# Minibinder replacements against Ectocarpus Enhancer of rudimentary homolog

Target sequence: MGYHTILLVQRDSVNSRMYYDLPSTSQAMERVVKMYEARLKEVNPRQVHITYDITDLYGFIDELGDLSALVANTDTGMYTPHGKAWIKEYLFKYFQQQAET

Starting binder, 76 residues: MSEEEEELEEFRREVRILMLALAEALRRGRGNGRGSEPARALWKTLQALREANPQYAELTEFDLDAIEREFLRAMQ

A model of the two together, with the target as the first chain:
């Protein structure tokens, strides 16, 4: 179940802001995961399989200058802004579900 | 940090995020027939936030008049 979600990311500098317009919240959170995995591939280009603990992903999120998820509320026609803490909690549940499969 | 200072910092962060999202949505919507829908929802969100916090409206570091002019022009 997902709502249209805008993901705003600022990596290393104030001029490195990225805007992602995604059809669901789950796709927005998958984008955060893919960003981290892409960074891991850049740092370890010889490693065929990327593995990491969720606390490593939290560290990546904490190092971002900004990370916000704007989740559409169709009842009001507005967005609900969420920060890093909410995103980490979402990702924890996301990985729990994957481990169960 | 006092409770009032925490509220002000949260307000500033939310305004900044919404303004940045709105500016980008407007930029992307110029060539797209459906690009105005996120901008309208973001604008509505920003206005609701400002109306809910009139005590902080004059303390923002952002040029809200400029973004408002850009939004109104884009929606007409």
């Amino acid at each position: 179940m997902g709502y249209h979600t805008i993901l705003l990311v600022q990596r290393d500098s104030v001029n490195s802001r990225m805007y992602y317009d995604l059809p669901s919240t789950s796709q927005a959170m998958e984008r955060v995961v893919k960003m981290y995995e892409a960074r891991l591939k850049e740092v370890n280009p010889r490693q065929v399989h990327i593995t990491y603990d969720i606390t490593d992903l939290y560290g990546f999120i904490d190092e971002l200058g900004d990370l916000s998820a704007l989740v559409a509320n169709t009842d009001t026609g507005m967005y609900t802004p969420h920060g890093k803490a909410w995103i980490k909690e979402y990702l924890f549940k996301y990985f729990q579900q994957q481990a169960e499969t | 940090m006092s409770e009032e200072e925490e509220e002000l910092e949260e307000f500033r962060r939310e305004v900044r995020i919404l303004m940045l999202a709105l500016a980008e949505a407007l930029r992307r919507g110029r060539g797209n027939g459906r690009g105005s829908e996120p901008a309208r929802a973001l604008w509505k969100t920003l206005q609701a936030l400002r109306e809910a916090n009139p005590q902080y409206a004059e303390l923002t570091e952002f040029d809200l008049d400029a973004i408002e002019r850009e939004f109104l022009r884009a929606m007409q």

The site on Enhancer of rudimentary homolog consisted mostly of strands. Binder helix 1 lay across target L8, S68, L70 and P81, with further contacts to target R17, Y19 and D66. Helix 2 met target I6, T76, M78 and Y79. All structures and binding outcomes here were computed, not measured.

Each step began from the reference, meaning the best design up to that point. Residues belong to the binder unless identified as the target's.

## Step 1: R13E/G35Q

R13E/G35Q came out ahead in the prediction and became the reference. Neither position touched the target consistently, before or after. Elsewhere, I17 and L18 gained contact with target P81, and A21 with target L70, while R16 was no longer near the like charge of target R17. R28 lost its hydrogen bond to the target Y19 backbone, and L42 lost contact with target I6. The benefit may have come from a resettling of helix 1, and neither replacement can be credited alone.

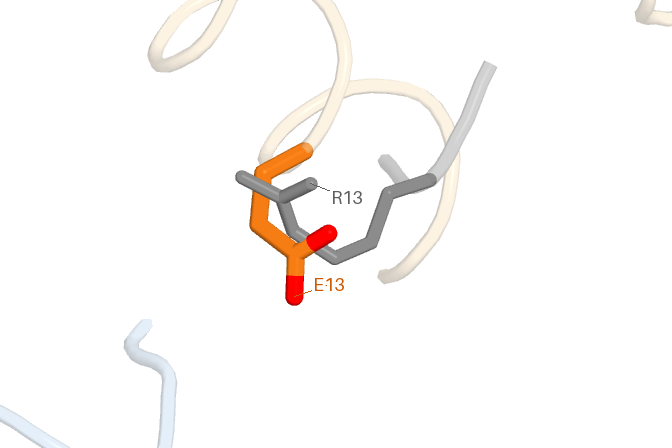
R13E, with no target residue near enough to draw; close-ups show the old side chain in gray, the new one in orange and target residues in blue. The close-ups each come from a single predicted structure, whose polar contacts are dashed; the text follows the consensus of the predictions, so the two can differ.

## Step 2: L20T

L20T was predicted to be tolerated, with no clear gain, so the reference stayed. Leucine had only grazed target L8, R17 and D66, and threonine rested against target L8 and R17. This partly polar spot apparently did not need a large hydrophobic side chain.

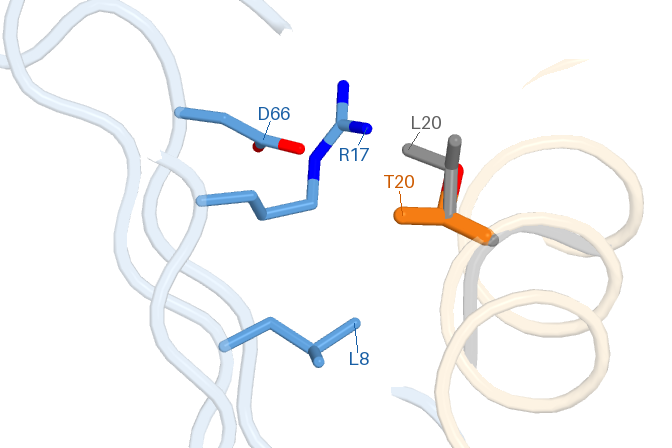
L20T beside target L8, R17 and D66.

## Step 3: E14D/R28P

The prediction put E14D/R28P level with the reference, and the pair was not kept. The shorter aspartate still reached target P81, whereas proline gave up the arginine's contact with target Y19. That contact may have contributed little.

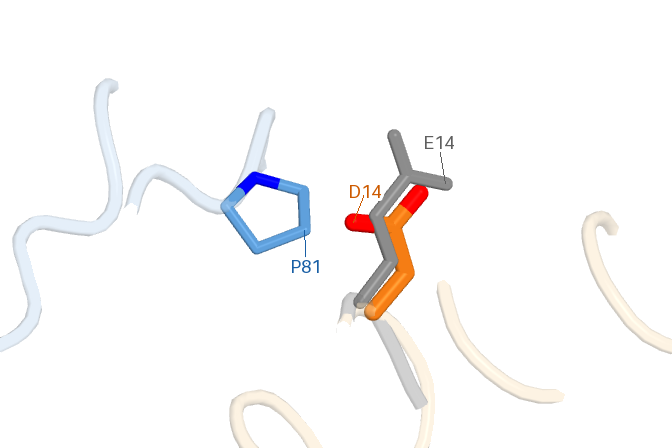
E14D next to target P81.

## Step 4: E14R/K44R

E14R/K44R made no appreciable difference in the prediction and was not adopted. Position 14 stayed against target P81 despite the charge reversal, suggesting that charge mattered little there. K44 had hydrogen-bonded to the target T76 backbone and leaned on target M78, while arginine instead lay against target G77 and bonded to its backbone. L42 also regained target I6.

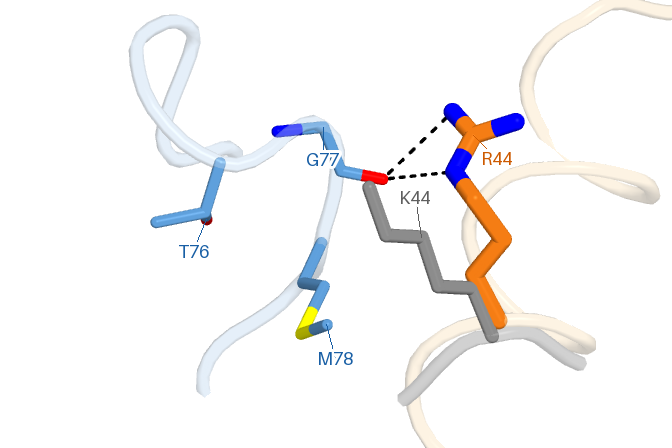
K44R with target T76, G77 and M78.

## Step 5: R16V/E24D

R16V/E24D was predicted to be severely damaging and was discarded. In the reference, R16 formed a salt bridge with target D66, and E24 lay against target Y19. The variant could not be placed reliably, so its contacts were unknown. Valine cannot form that bridge and aspartate has less reach than glutamate, so either might have contributed.

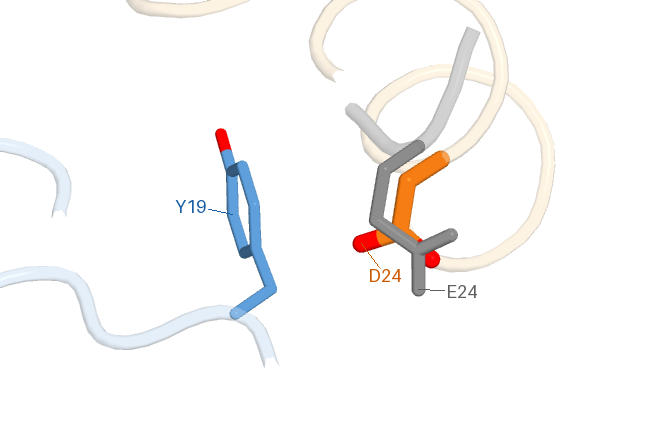
E24D near target Y19.

## Step 6: I17Y/R28F

I17Y/R28F came out far behind in the prediction. I17 had nestled among target S68, L70, P81 and H82. Tyrosine kept target S68 and P81 but exchanged the others for target G83. F28 lost target Y19, and L42 regained target I6. Since losing the position 28 contact had been tolerated in step 3, a poor fit of the bulky ring at 17 seemed the likelier cause.

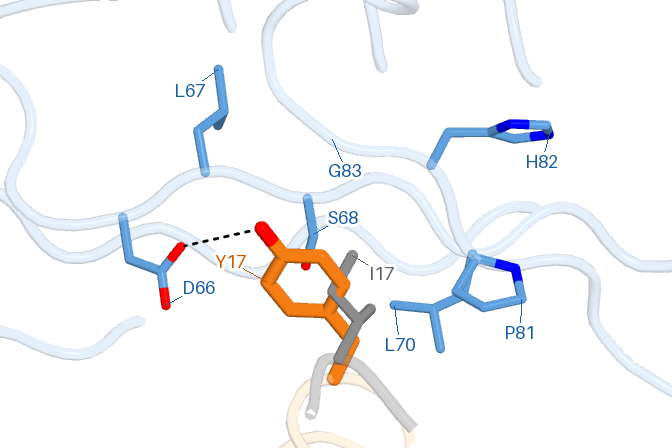
I17Y among target S68, L70, P81, H82 and G83.

## Step 7: P38W/T45I

Heavy damage was predicted for P38W/T45I. P38 had rested on target Y79, while T45 touched target M78 and hydrogen-bonded to the target Y79 backbone. No dependable arrangement emerged for the variant. Isoleucine lacks threonine's hydroxyl and tryptophan may have been too large, but these effects could not be separated.

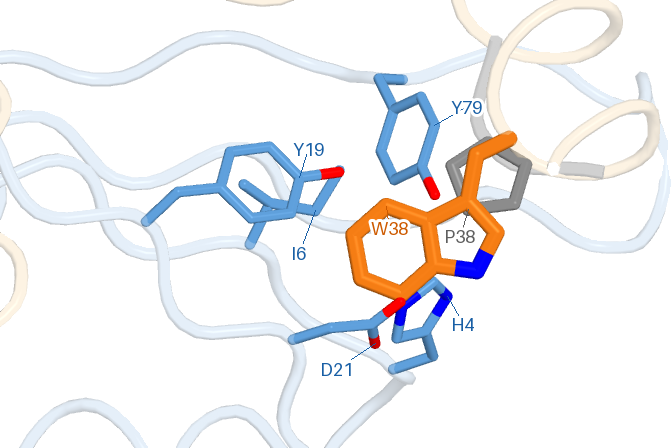
P38W overlaid on the earlier design's pose, with target H4, I6, Y19, D21 and Y79.

## Step 8: T45R

On its own, T45R fell far behind the reference in the prediction. Arginine spread over target M78, Y79 and P81 but lost threonine's hydrogen bond to the target Y79 backbone. Broader contact apparently could not substitute for a small side chain bonding at close range to the strand.

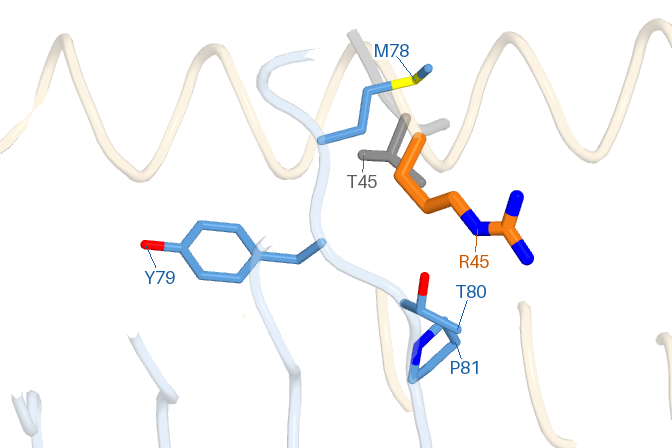
T45R against target M78, Y79, T80 and P81.

## Step 9: L18A/A41V

L18A/A41V was predicted to be strongly damaging. L18 had covered target L70 and P81, and A41 had sat against target Y79. The variant's placement was uncertain. Trimming the leucine may have left hydrophobic surface uncovered, and the branched valine may have crowded the target tyrosine.

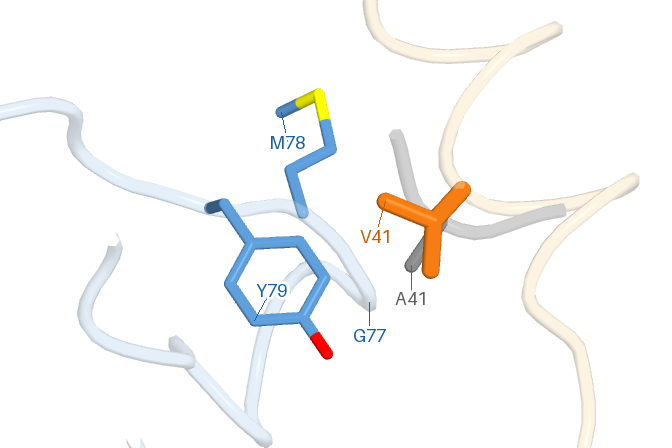
A41V superimposed on the earlier design's pose, with target G77, M78 and Y79.

## Step 10: A41V/L42D

With A41V/L42D, the design came out far behind in the prediction. Both original residues had touched target Y79, and the variant yielded no trustworthy complex. Burying aspartate's charge in place of a leucine would probably be costly. However, A41V was also present in step 9 and could have contributed to both losses.

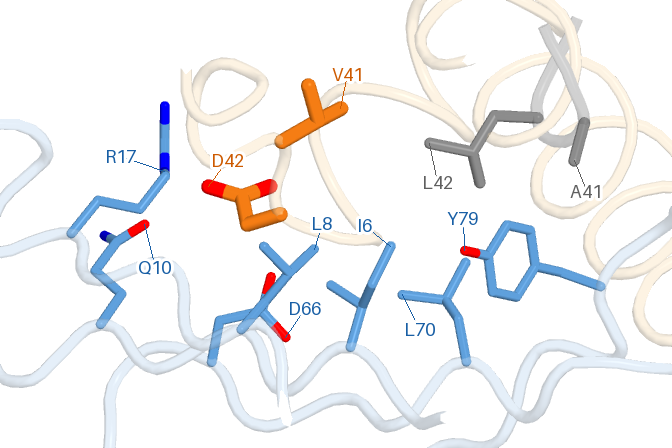
A41V/L42D laid onto the earlier design's pose, with target residues including I6, L8, L70 and Y79.

## Step 11: I17K

I17K was predicted to be damaging, and the step 1 design remained the reference. Lysine retained target S68, P81 and H82 but lost target L70, as tyrosine had. Elsewhere, A25 lost target Y19 and L42 gained target I6. Both replacements at 17 suggested that isoleucine's compact hydrophobic fit against target L70 mattered.

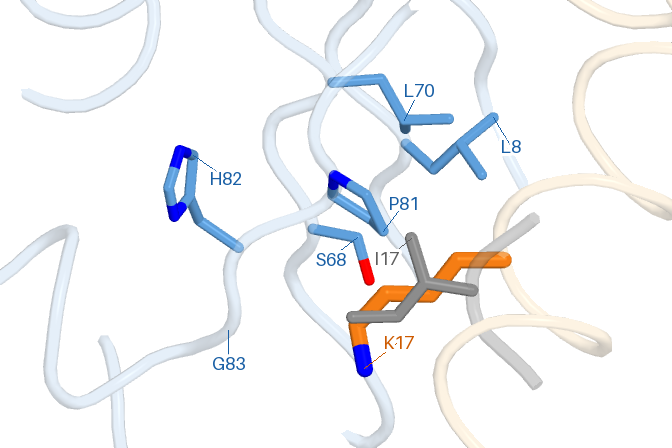
I17K surrounded by target L8, S68, L70, P81, H82 and G83.

## Step 12: L18Y/A21K

The prediction placed L18Y/A21K behind by a wide margin. L18 and A21 had both met target L70, with L18 also reaching target P81. New contacts could not be assigned with confidence. A larger ring and a long charged side chain plausibly overfilled this hydrophobic patch, although either alone might have been responsible.

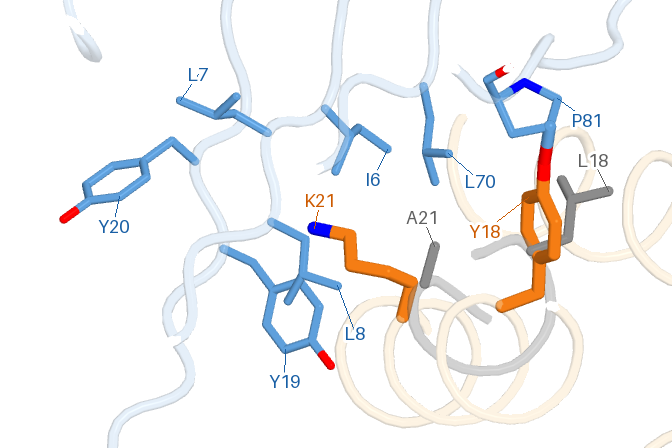
L18Y/A21K with target residues including I6, L8, Y19, L70 and P81.

## Step 13: P38I

P38I was predicted to be advantageous and joined R13E/G35Q in the reference. Isoleucine lay on target Y79 as proline had, and the new contacts appeared nearby. R34 formed a salt bridge with target D21, and Q35 hydrogen-bonded to target Y19 and D21, while A25 lost target Y19. Removing proline's backbone constraint may have let this part of helix 2 settle closer to its polar partners.

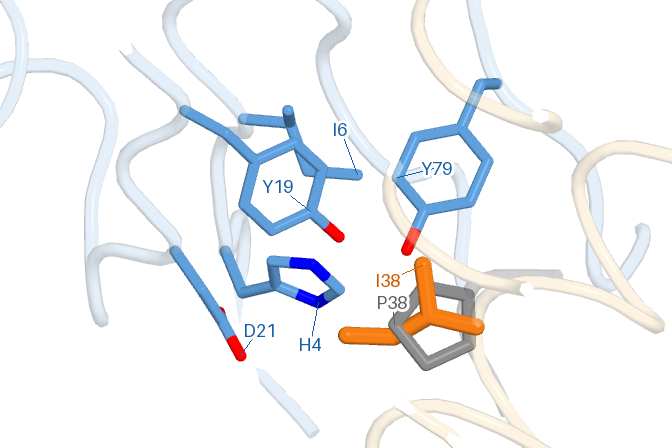
P38I facing target H4, I6, Y19, D21 and Y79.

## Step 14: R16E/L42Y

R16E/L42Y came out far behind the new reference in the prediction. R16 had paired with target D66 and L42 had touched target Y79, but the variant had no reliable placement. Glutamate would be expected to repel the target aspartate, and tyrosine might not fit the leucine's space. As in step 5, a large loss accompanied removal of R16, though neither step isolated it.

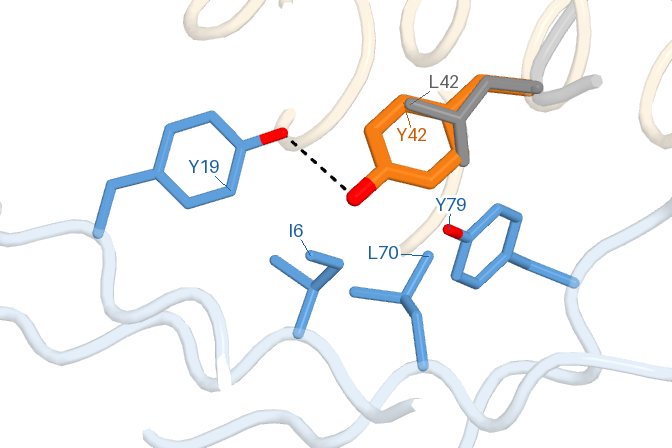
L42Y alongside target I6, Y19, L70 and Y79.

## Step 15: A41G/K44Y

A41G/K44Y was predicted to be tolerated and left the reference unchanged. Where alanine had pressed on target Y79, glycine only brushed target G77, M78 and Y79. Y44 kept target M78 without the lysine's hydrogen bond to target T76, and A48 lost target M78. The surrendered contacts appeared dispensable, unless the new ring compensated for them.

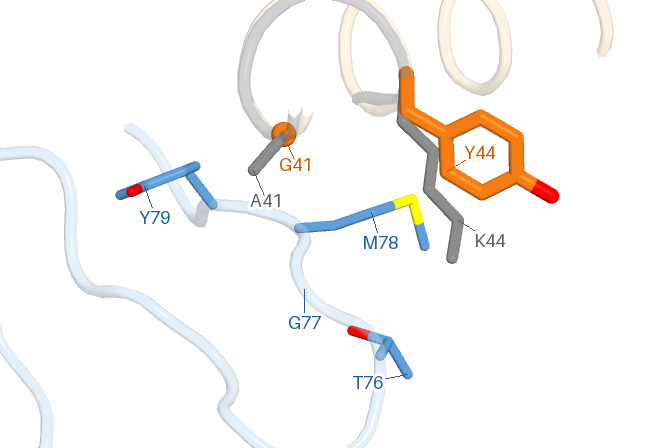
A41G/K44Y along target T76, G77, M78 and Y79.

## Step 16: E14Q

E14Q came out about even in the prediction and was not retained. Glutamine touched target P81 just as glutamate had. Acidic, basic and neutral side chains had now all made this contact, consistent with simple packing that did not depend on charge.

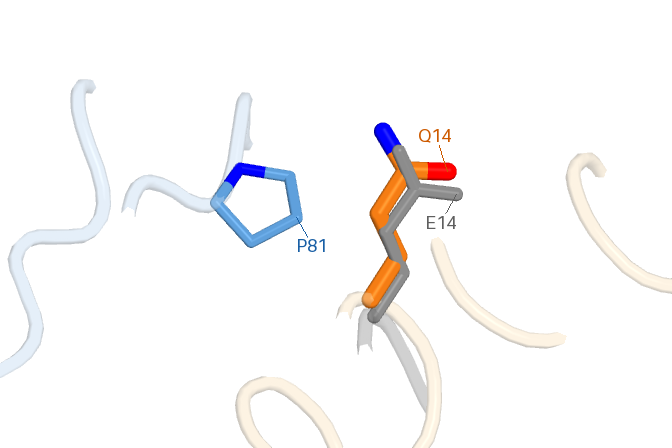
E14Q beside target P81.

## Step 17: G33A/T45S

G33A/T45S came out ahead in the prediction and was carried forward. Position 33 had no lasting target contact as either residue. Serine preserved the hydrogen bond to the target Y79 backbone, while its packing shifted from target M78 to target Y79. I38 gained target D21, and L42 regained target I6. Dropping threonine's methyl group may have allowed a closer fit, and alanine may have steadied helix 2, but neither replacement was tested alone.

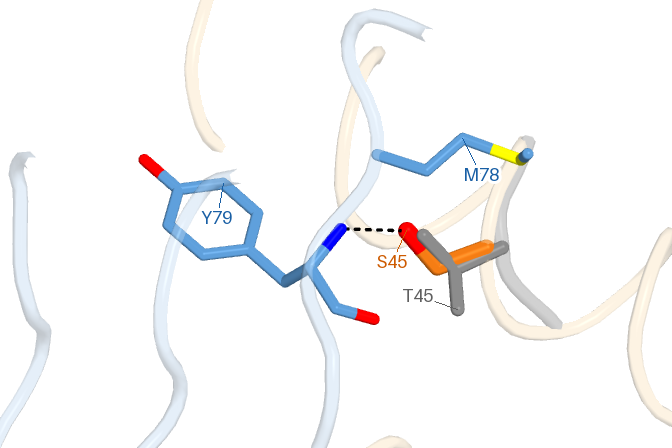
T45S with target M78 and Y79.

## R13E/G33A/G35Q/P38I/T45S

The best design combined the replacements from steps 1, 13 and 17. It came out far ahead of the starting binder in the prediction, with a confidently modelled interface.

Final sequence: MSEEEEELEEFREEVRILMLALAEALRRGRGNARQSEIARALWKSLQALREANPQYAELTEFDLDAIEREFLRAMQ

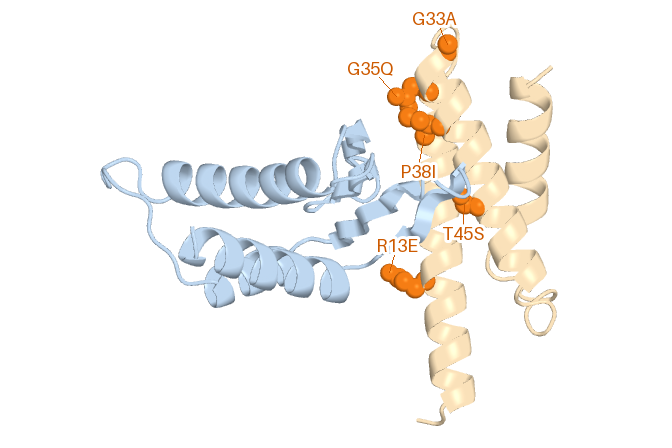
The whole final complex, with the target in pale blue, the binder in pale orange and side chains that differ from the start as orange spheres.

## What the predictions favored

On helix 1, the predictions favored aliphatic side chains over target L70 and P81, supplied by I17, L18 and a small A21, along with a positive R16 opposite target D66. On helix 2, they favored hydrophobic I38 and L42 and a small residue at 41 around target Y79. A short hydroxyl side chain at 45 bonded to that tyrosine's backbone, and R34 and Q35 provided polar partners for target D21 and Y19. Positions 14, 20, 28 and 44 accepted varied chemistry.

The clearest replacements to avoid were lysine at 17 and arginine at 45, each predicted to be damaging alone. Paired replacements argued more tentatively against removing R16, shortening E24, shrinking L18, losing the hydroxyl at 45, enlarging A41, placing charge at 21 or 42, and putting large aromatic rings at 17, 18, 38 or 42.